Client: My target is an RNA-binding S4 domain-containing protein from Bacillota: MNTVMIGIKTDFIKLDQFLKFAGIAESGSYAKMMILDGTVSVNGQICTQRGKKLYSDDIVEIEDYDEIFKVTKEEE

The starting antibody Fv is: VH: QVQLVQSGAEVKKPGSSVKVSCKASGYDFDNGLISWVRQAPGQGLEWIGGIILINGKINYNAKFQGRVTITVDKSTTTAYMELSSLRSEDTAVYFCARNLEDPDKPPMWVWGQGTTVTVSS VL: DIQMTQSPSSLSASVGDRVTITCKASQSVGYFLAWYQQKPGKAPKFLIYAISLRASGVPDRFSGSGSGTDFTLTISSLQPEDFATYFCQQSKGLRYTFGQGTKLEIK

The predicted pose of the binder on its target:
């Protein structure tokens, strides 16, 4: 189990933005497809909302990925 | 108020089919997914399949492959589960359940009241 | 598919007891681990998700822990309303598998 820390500067990031920001989805269209197809989970629960707000310590998991993505608050 | 109301109890003969309905209300029907789960008398929970409401993607438990069909009618906000070629071991309470997704809130699950299906000769 | 094995199958306990129920997955499930409570004649109730997060309205005497393949539900001080059957559930890959259930009975 590999945990990848993804630092954000804001209080939250939307799920579709997060997938692009973290380099998981190469485009907004791909991020949308991943989310609407039910391949993305937030804190262990399927999430089909592109606009789901992710805060520090939230866990994003993707179907068939070995990596777990954790949102962290970035220091400036 | 979020509700899932299921159709009434059914008594079926082996080899026939049953179609259970699940009427959703009180929440945006296109949001999230609906899942079907059954429980035989004195037994645990068994997942049958589910549908992602926004795009219609369906996943079935392989155990039921070829015998189960999940559909939705968005105009009546109703989901259906049809199980064919019924056997006595299909006797169970059948539940529908849906997640409630909110951009700012933790997930919740709402369950229907259950539909008893009895398969006997 | 990922199989979920609970132990024990049943247990008896008294009000005020601390009880633990274990759940073992046949392969790693990450954070795709939930617990449900079910009383006779009722639909299951969503209890714990993401291993350790309590669902809305769930008392803090319920806690979850574990990682990988091994998970535990703990009730720190058993109350009369906690006598029920408990199921773990994995949801990896949009495929749901439940454990066989653990029946918690009054001693």
């Amino acid at each position: 189990m590999n945990t990848v820390m993804i630092g954000i500067k804001t209080d939250f990031i939307k799920l579709d933005q997060f997938l692009k920001f973290a380099g998981i989805a190469e485009s907004g269209s791909y991020a949308k497809m991943m989310i609407l197809d039910g391949t993305v989970s937030v804190n262990g629960q399927i999430c089909t909302q592109r606009g789901k707000k992710l805060y520090s310590d939230d866990i994003v998991e993707i179907e068939d990925y070995d990596e777990i993505f954790k949102v962290t608050k970035e220091e400036e | 108020q979020v509700q899932l109301v299921q159709s009434g109890a059914e008594v079926k003969k082996p080899g026939s089919s049953v179609k259970v309905s699940c009427k959703a209300s009180g929440y945006d029907f296109d949001n999230g997914l609906i899942s079907w789960v059954r429980q035989a008398p004195g037994q645990g929970l068994e997942w049958i399949g589910g549908i992602i409401l926004i795009n219609g993607k369906i996943n079935y438990n392989a155990k039921f492959q070829g015998r189960v069909t999940i559909t939705v009618d968005k105009s009546t906000t109703t989901a259906y589960m049809e199980l064919s070629s019924l056997r006595s071991e299909d006797t169970a309470v059948y539940f529908c359940a849906r997640n409630l997704e909110d951009p700012d809130k933790p997930p919740m699950w709402v369950w229907g009241q259950g539909t008893t299906v009895t398969v006997s000769s | 598919d990922i199989q979920m094995t609970q132990s024990p199958s049943s247990l008896s306990a008294s009000v005020g007891d601390r009880v633990t129920i274990t759940c073992k997955a046949s392969q790693s499930v990450g954070y795709f681990l939930a617990w449900y409570q079910q009383k006779p004649g009722k639909a299951p109730k969503f209890l714990i998700y993401a291993i350790s997060l309590r669902a809305s309205g769930v008392p803090d005497r319920f806690s979850g822990s574990g990682s990988g393949t091994d998970f535990t539900l703990t009730i720190s001080s058993l109350q009369p309303e906690d006598f029920a059957t408990y199921f773990c559930q994995q949801s990896k890959g949009l495929r749901y598998t439940f454990g066989q259930g653990t029946k918690l009975e009054i001693k």

Where do they meet?

Consultant: Mostly along target loops. Numbering each chain sequentially, heavy-chain CDR-H3 follows the target from Q45 to K53, while CDR-H2 meets its helical residues L36 and D37. The light chain covers target N43 to I46 and strand residues S41, I59, E61 and I68. The complexes and their effects on binding are all computed, not measured.

Client: What does light-chain Y49K do?

Consultant: Its predicted effect is negative. This framework tyrosine rests against target Q45, and with lysine no reliable complex emerges. A flexible, charged chain may be a poor replacement for the ring's broad surface.

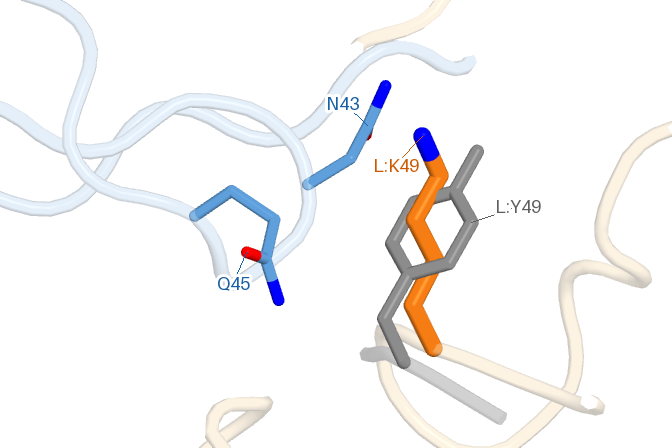
Light-chain Y49K beside target N43 and Q45, with the old side chain gray, the new one orange and target residues blue. These views use one predicted model apiece and draw its polar contacts as dashes; the description keeps to bonds found in a majority of the models.

Client: And heavy-chain K105H, in CDR-H3?

Consultant: The predicted effect is negative here too. The lysine's backbone hydrogen-bonds to target K52, while the mutant cannot be placed with confidence. Histidine has the same backbone groups, so the cause may be altered loop shape or charge.

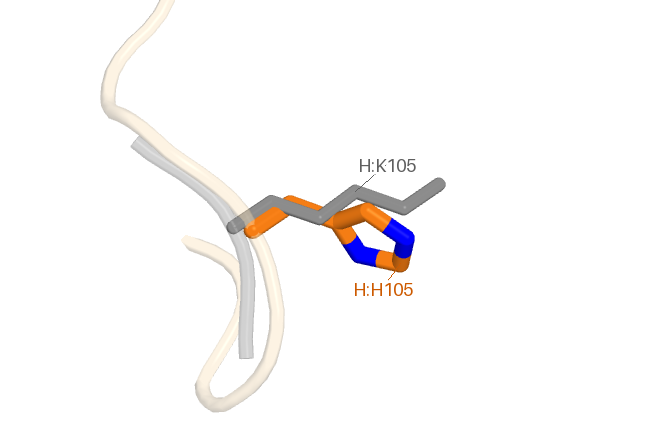
Heavy-chain K105H, with no target residue close enough to draw.

Client: What about heavy-chain M108Q?

Consultant: It has a strongly negative predicted effect. This CDR-H3 methionine has no consistent target contact, yet glutamine leaves the binding mode uncertain. Perhaps the loop needs hydrophobic support that an amide cannot supply.

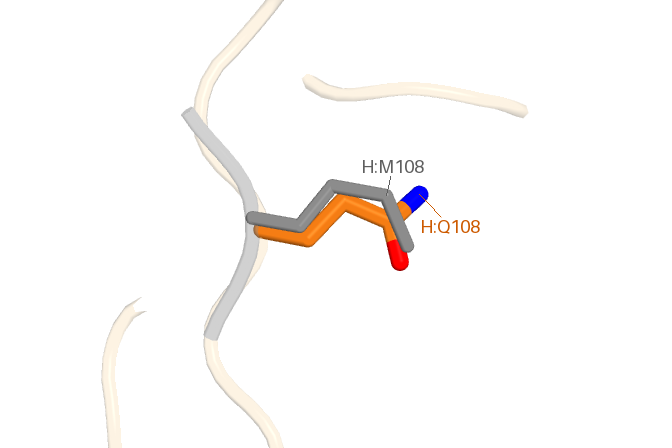
Heavy-chain M108Q laid onto the earlier design's pose, with no target residue near enough to show.

Client: How does heavy-chain E101N fare?

Consultant: The predicted effect is positive, making this mutant the running best. In CDR-H3, glutamate lies along target C47 to Q49, hydrogen-bonding to T48 and Q49. Asparagine stays against C47 and Q49 and bonds to the backbone of I46 and T48. A short amide that both donates and accepts hydrogen bonds may suit this backbone better. Elsewhere, heavy-chain K57 gains a salt bridge to target E63, heavy-chain N99 bonds to target Q45, and light-chain Y49 shifts from target Q45 to N43.

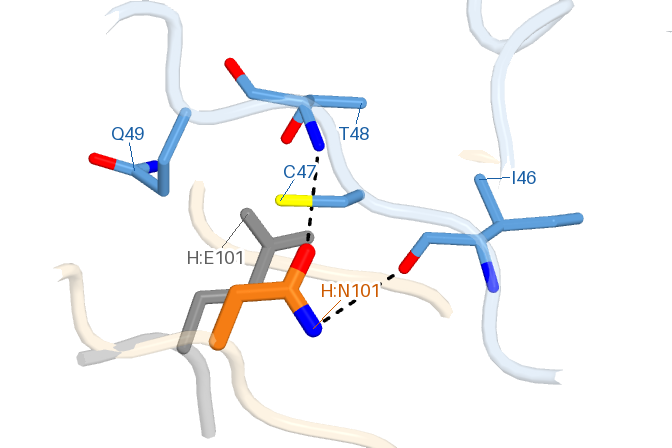
Heavy-chain E101N with target I46, C47, T48 and Q49.

Client: With that carried forward, what does light-chain Y31N do?

Consultant: Its effect is predicted to be negative. The CDR-L1 tyrosine lies against target I59 and I68, whereas asparagine only grazes I59. These hydrophobic strand residues probably favor a large ring over a small polar group.

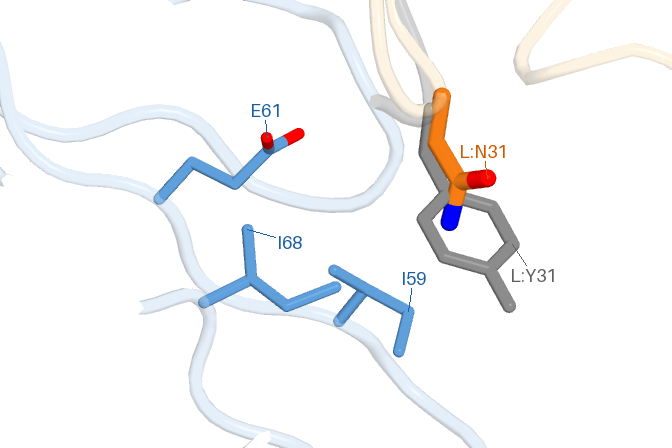
Light-chain Y31N with target I59, E61 and I68.

Client: And heavy-chain N99Q, in CDR-H3?

Consultant: The predicted effect is neutral, so asparagine stays. Glutamine exchanges a hydrogen bond to target Q45 for one to the backbone of target I46, apparently an even trade.

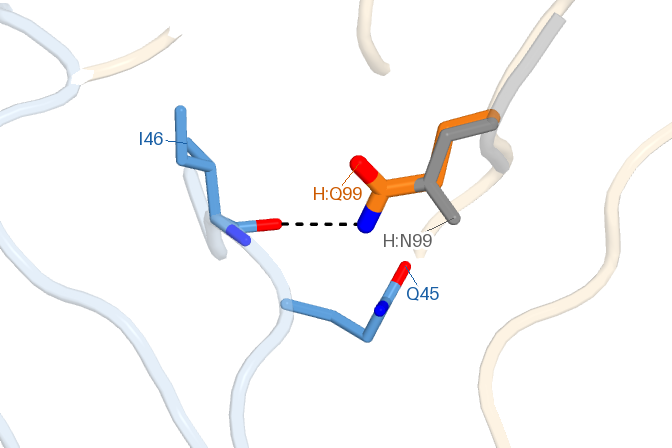
Heavy-chain N99Q with target Q45 and I46.

Client: What happens with light-chain A50L?

Consultant: The predicted effect is strongly negative. This CDR-L2 alanine sits against target N43, and leucine yields no dependable placement. The space is probably too tight for a branched side chain.

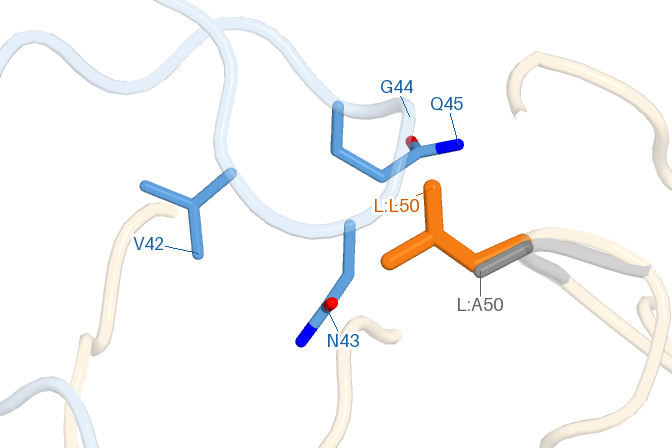
Light-chain A50L laid onto the earlier design's pose, with target V42, N43, G44 and Q45.

Client: What about heavy-chain N99L?

Consultant: A strongly positive predicted effect puts it in the running best alongside heavy-chain E101N. Leucine gives up asparagine's hydrogen bond to target Q45 and nestles against target I46. Since asparagine and glutamine fare alike, nonpolar contact with the isoleucine seems worth more here than either hydrogen bond.

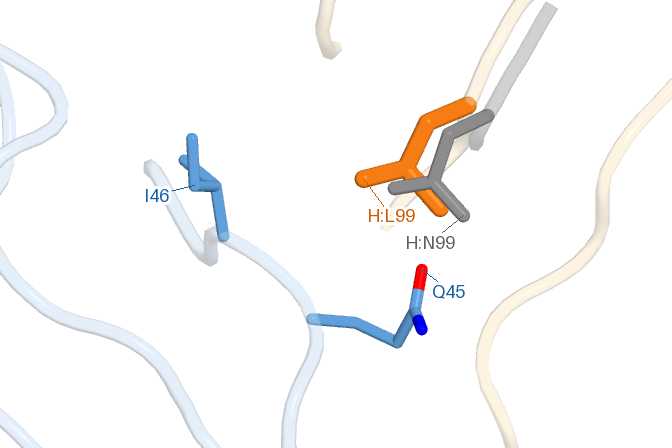
Heavy-chain N99L with target Q45 and I46.

Client: How does light-chain Y96W compare with that?

Consultant: Its predicted effect is strongly positive, and it is carried forward too. Neither ring at this CDR-L3 position touches the target consistently. However, heavy-chain N31 now meets target Q49, and heavy-chain I54 meets target T48. Heavy-chain N101 gains a hydrogen bond to target K52 while releasing T48 and Q49. The larger ring may act indirectly, adjusting how the antibody's loops sit together.

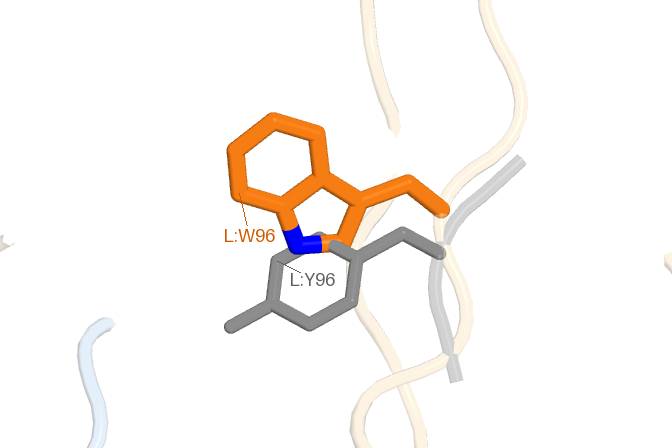
Light-chain Y96W, with no target residue close enough to draw.

Client: And heavy-chain W109H, in CDR-H3?

Consultant: Here the predicted effect is strongly negative. Both residues hydrogen-bond to target Q45, so tryptophan's bulk probably matters beyond that bond. The heavy-chain G32 backbone gains a bond to target T48, but heavy-chain I54 leaves T48, and heavy-chain N55 and N101 lose their bonds to the target's D37 backbone and K52, respectively.

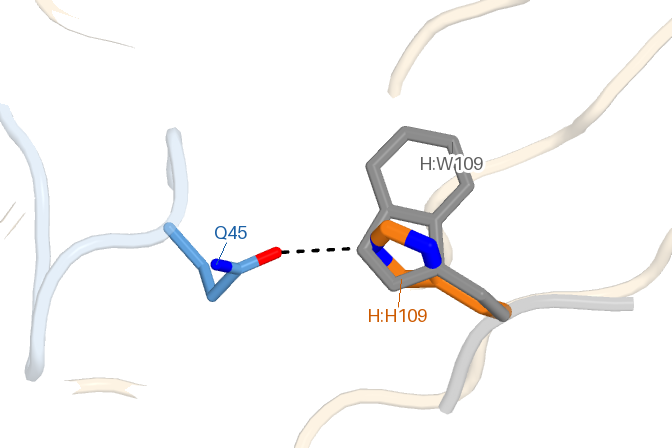
Heavy-chain W109H with target Q45.

Client: What does light-chain Y49G do?

Consultant: It has a large negative predicted effect. Tyrosine leans on target N43 in the running best, and glycine keeps no stable contact. Heavy-chain N101 also loses its bond to target K52, although light-chain S91 gains one to the target G44 backbone. Together with the lysine mutant, this suggests that the ring itself matters.

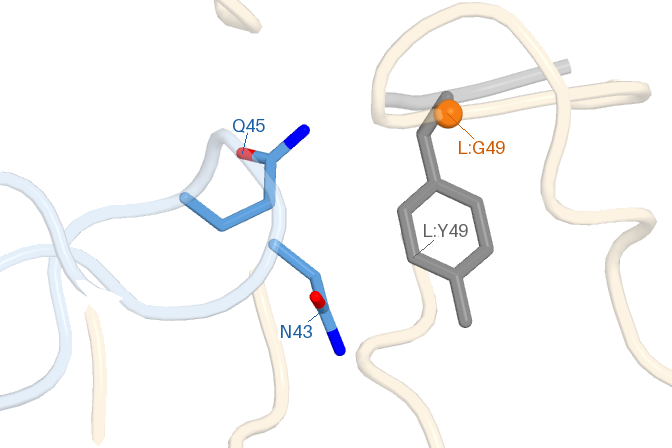
Light-chain Y49G with target N43 and Q45.

Client: How about light-chain G30Y, in CDR-L1?

Consultant: The effect is predicted to be strongly negative. Glycine just brushes target M1, E61 and I68, while tyrosine settles against M1. Across the interface, hydrogen bonds rearrange, heavy-chain N31 loses target Q49 and heavy-chain I54 loses target T48. Added bulk may shift the antibody, or the loop may need glycine's backbone freedom.

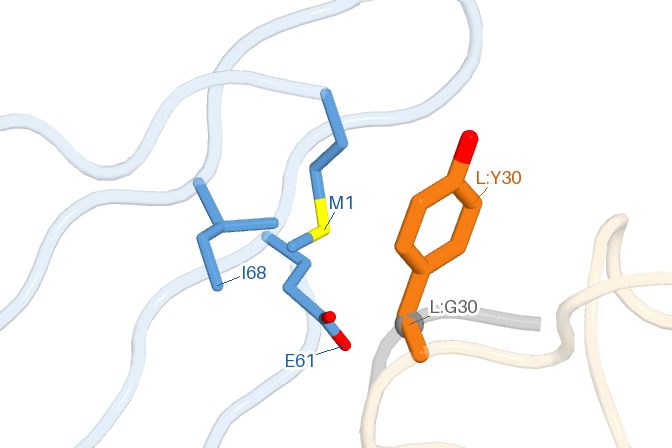
Light-chain G30Y with target M1, E61 and I68.

Client: And heavy-chain P103G?

Consultant: This substitution has a negative predicted effect. Glycine keeps the backbone hydrogen bond with target K53 but loses proline's packing against target Q49 and G51. Its CDR-H3 neighbors find other contacts, yet heavy-chain D102 loses its backbone bond to target K52, and heavy-chain D104 its salt bridge to K53. Proline probably supplies both surface and stiffness.

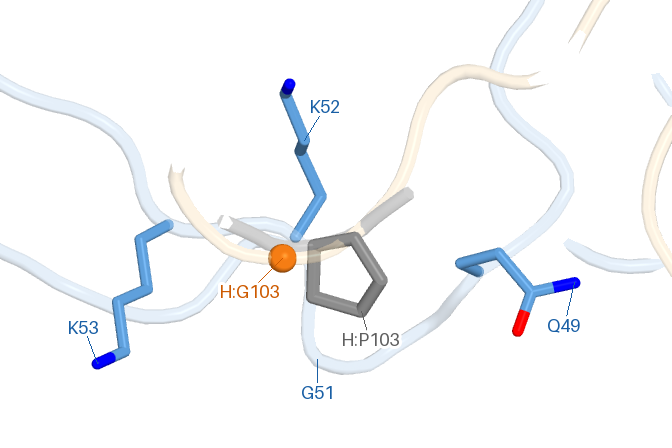
Heavy-chain P103G with target Q49, G51, K52 and K53.

Client: What happens with heavy-chain D104P?

Consultant: The predicted effect is strongly negative. Aspartate lies against target K53 and pairs with its charge, while the proline mutant gives no trustworthy complex. Proline removes the charge and restricts the backbone, and either could be responsible.

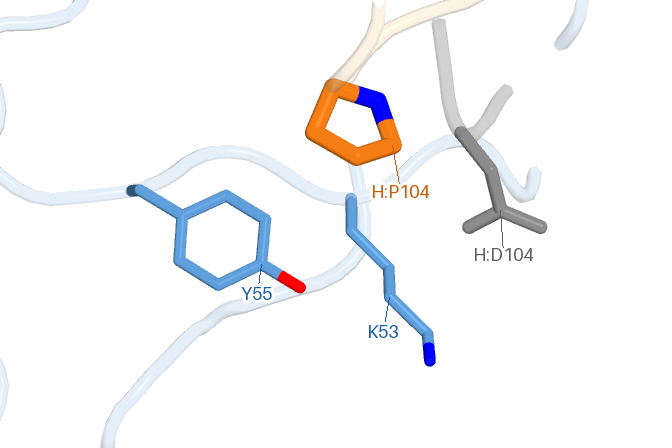
Heavy-chain D104P with target K53 and Y55.

Client: What about light-chain W96F?

Consultant: Its predicted effect is negative, so tryptophan stays. Neither residue has a steady target contact to explain the difference. Heavy-chain N101 swings from target K52 back to T48 and Q49, while heavy-chain N31 and P103 lose Q49. With tyrosine and phenylalanine both behind tryptophan, ring size is a plausible reason.

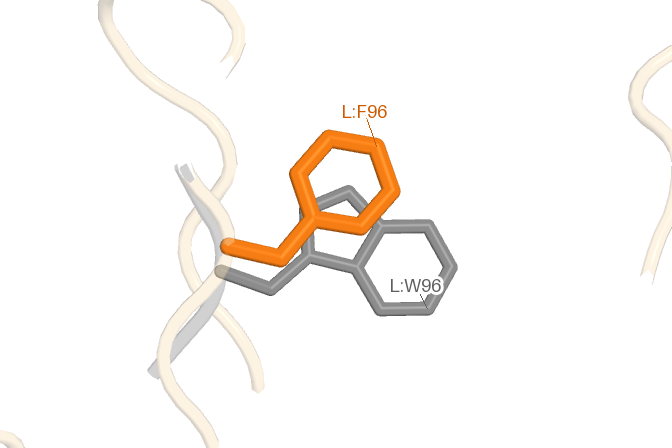
Light-chain W96F, with no target residue near enough to show.

Client: Which design is best overall?

Consultant: The mutant with heavy-chain N99L + E101N and light-chain Y96W. Its interface is confidently modelled, and the predicted effect relative to the start is strongly positive. Its sequence is: VH: QVQLVQSGAEVKKPGSSVKVSCKASGYDFDNGLISWVRQAPGQGLEWIGGIILINGKINYNAKFQGRVTITVDKSTTTAYMELSSLRSEDTAVYFCARLLNDPDKPPMWVWGQGTTVTVSS VL: DIQMTQSPSSLSASVGDRVTITCKASQSVGYFLAWYQQKPGKAPKFLIYAISLRASGVPDRFSGSGSGTDFTLTISSLQPEDFATYFCQQSKGLRWTFGQGTKLEIK

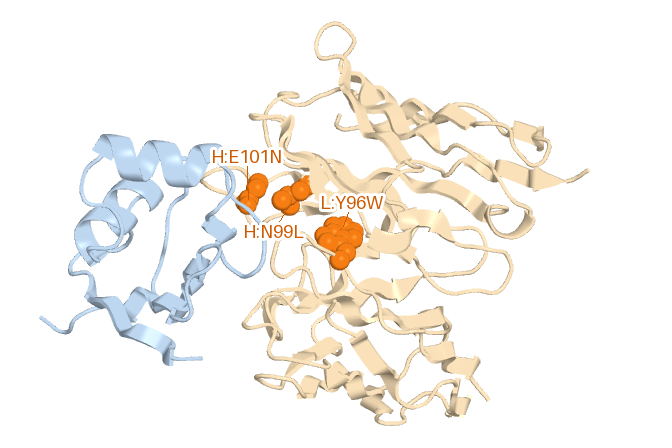
The whole final complex, with the target pale blue, the binder pale orange and side chains that differ from the start as orange spheres.

Client: So what does this target want from a binder?

Consultant: The predictions favor a CDR-H3 fitted closely to target Q45 through K53. That means hydrophobic heavy-chain L99 against target I46, and a short amide, heavy-chain N101, bonding to the I46 backbone and K52. Rigid heavy-chain P103 covers target Q49 and G51, acidic heavy-chain D104 pairs with target K53, and bulky heavy-chain W109 meets target Q45.

They also favor aromatic light-chain Y31 over target I59 and I68, and light-chain Y49 beside target N43. Light-chain W96 and heavy-chain M108 seem to matter without steady target contact, and heavy-chain K105 is preferred to histidine.

They argue against adding bulk at light-chain G30 or A50, shrinking those aromatic residues, or disturbing heavy-chain P103 and D104. Keeping a hydrogen bond appears to be insufficient when the packing around it is lost.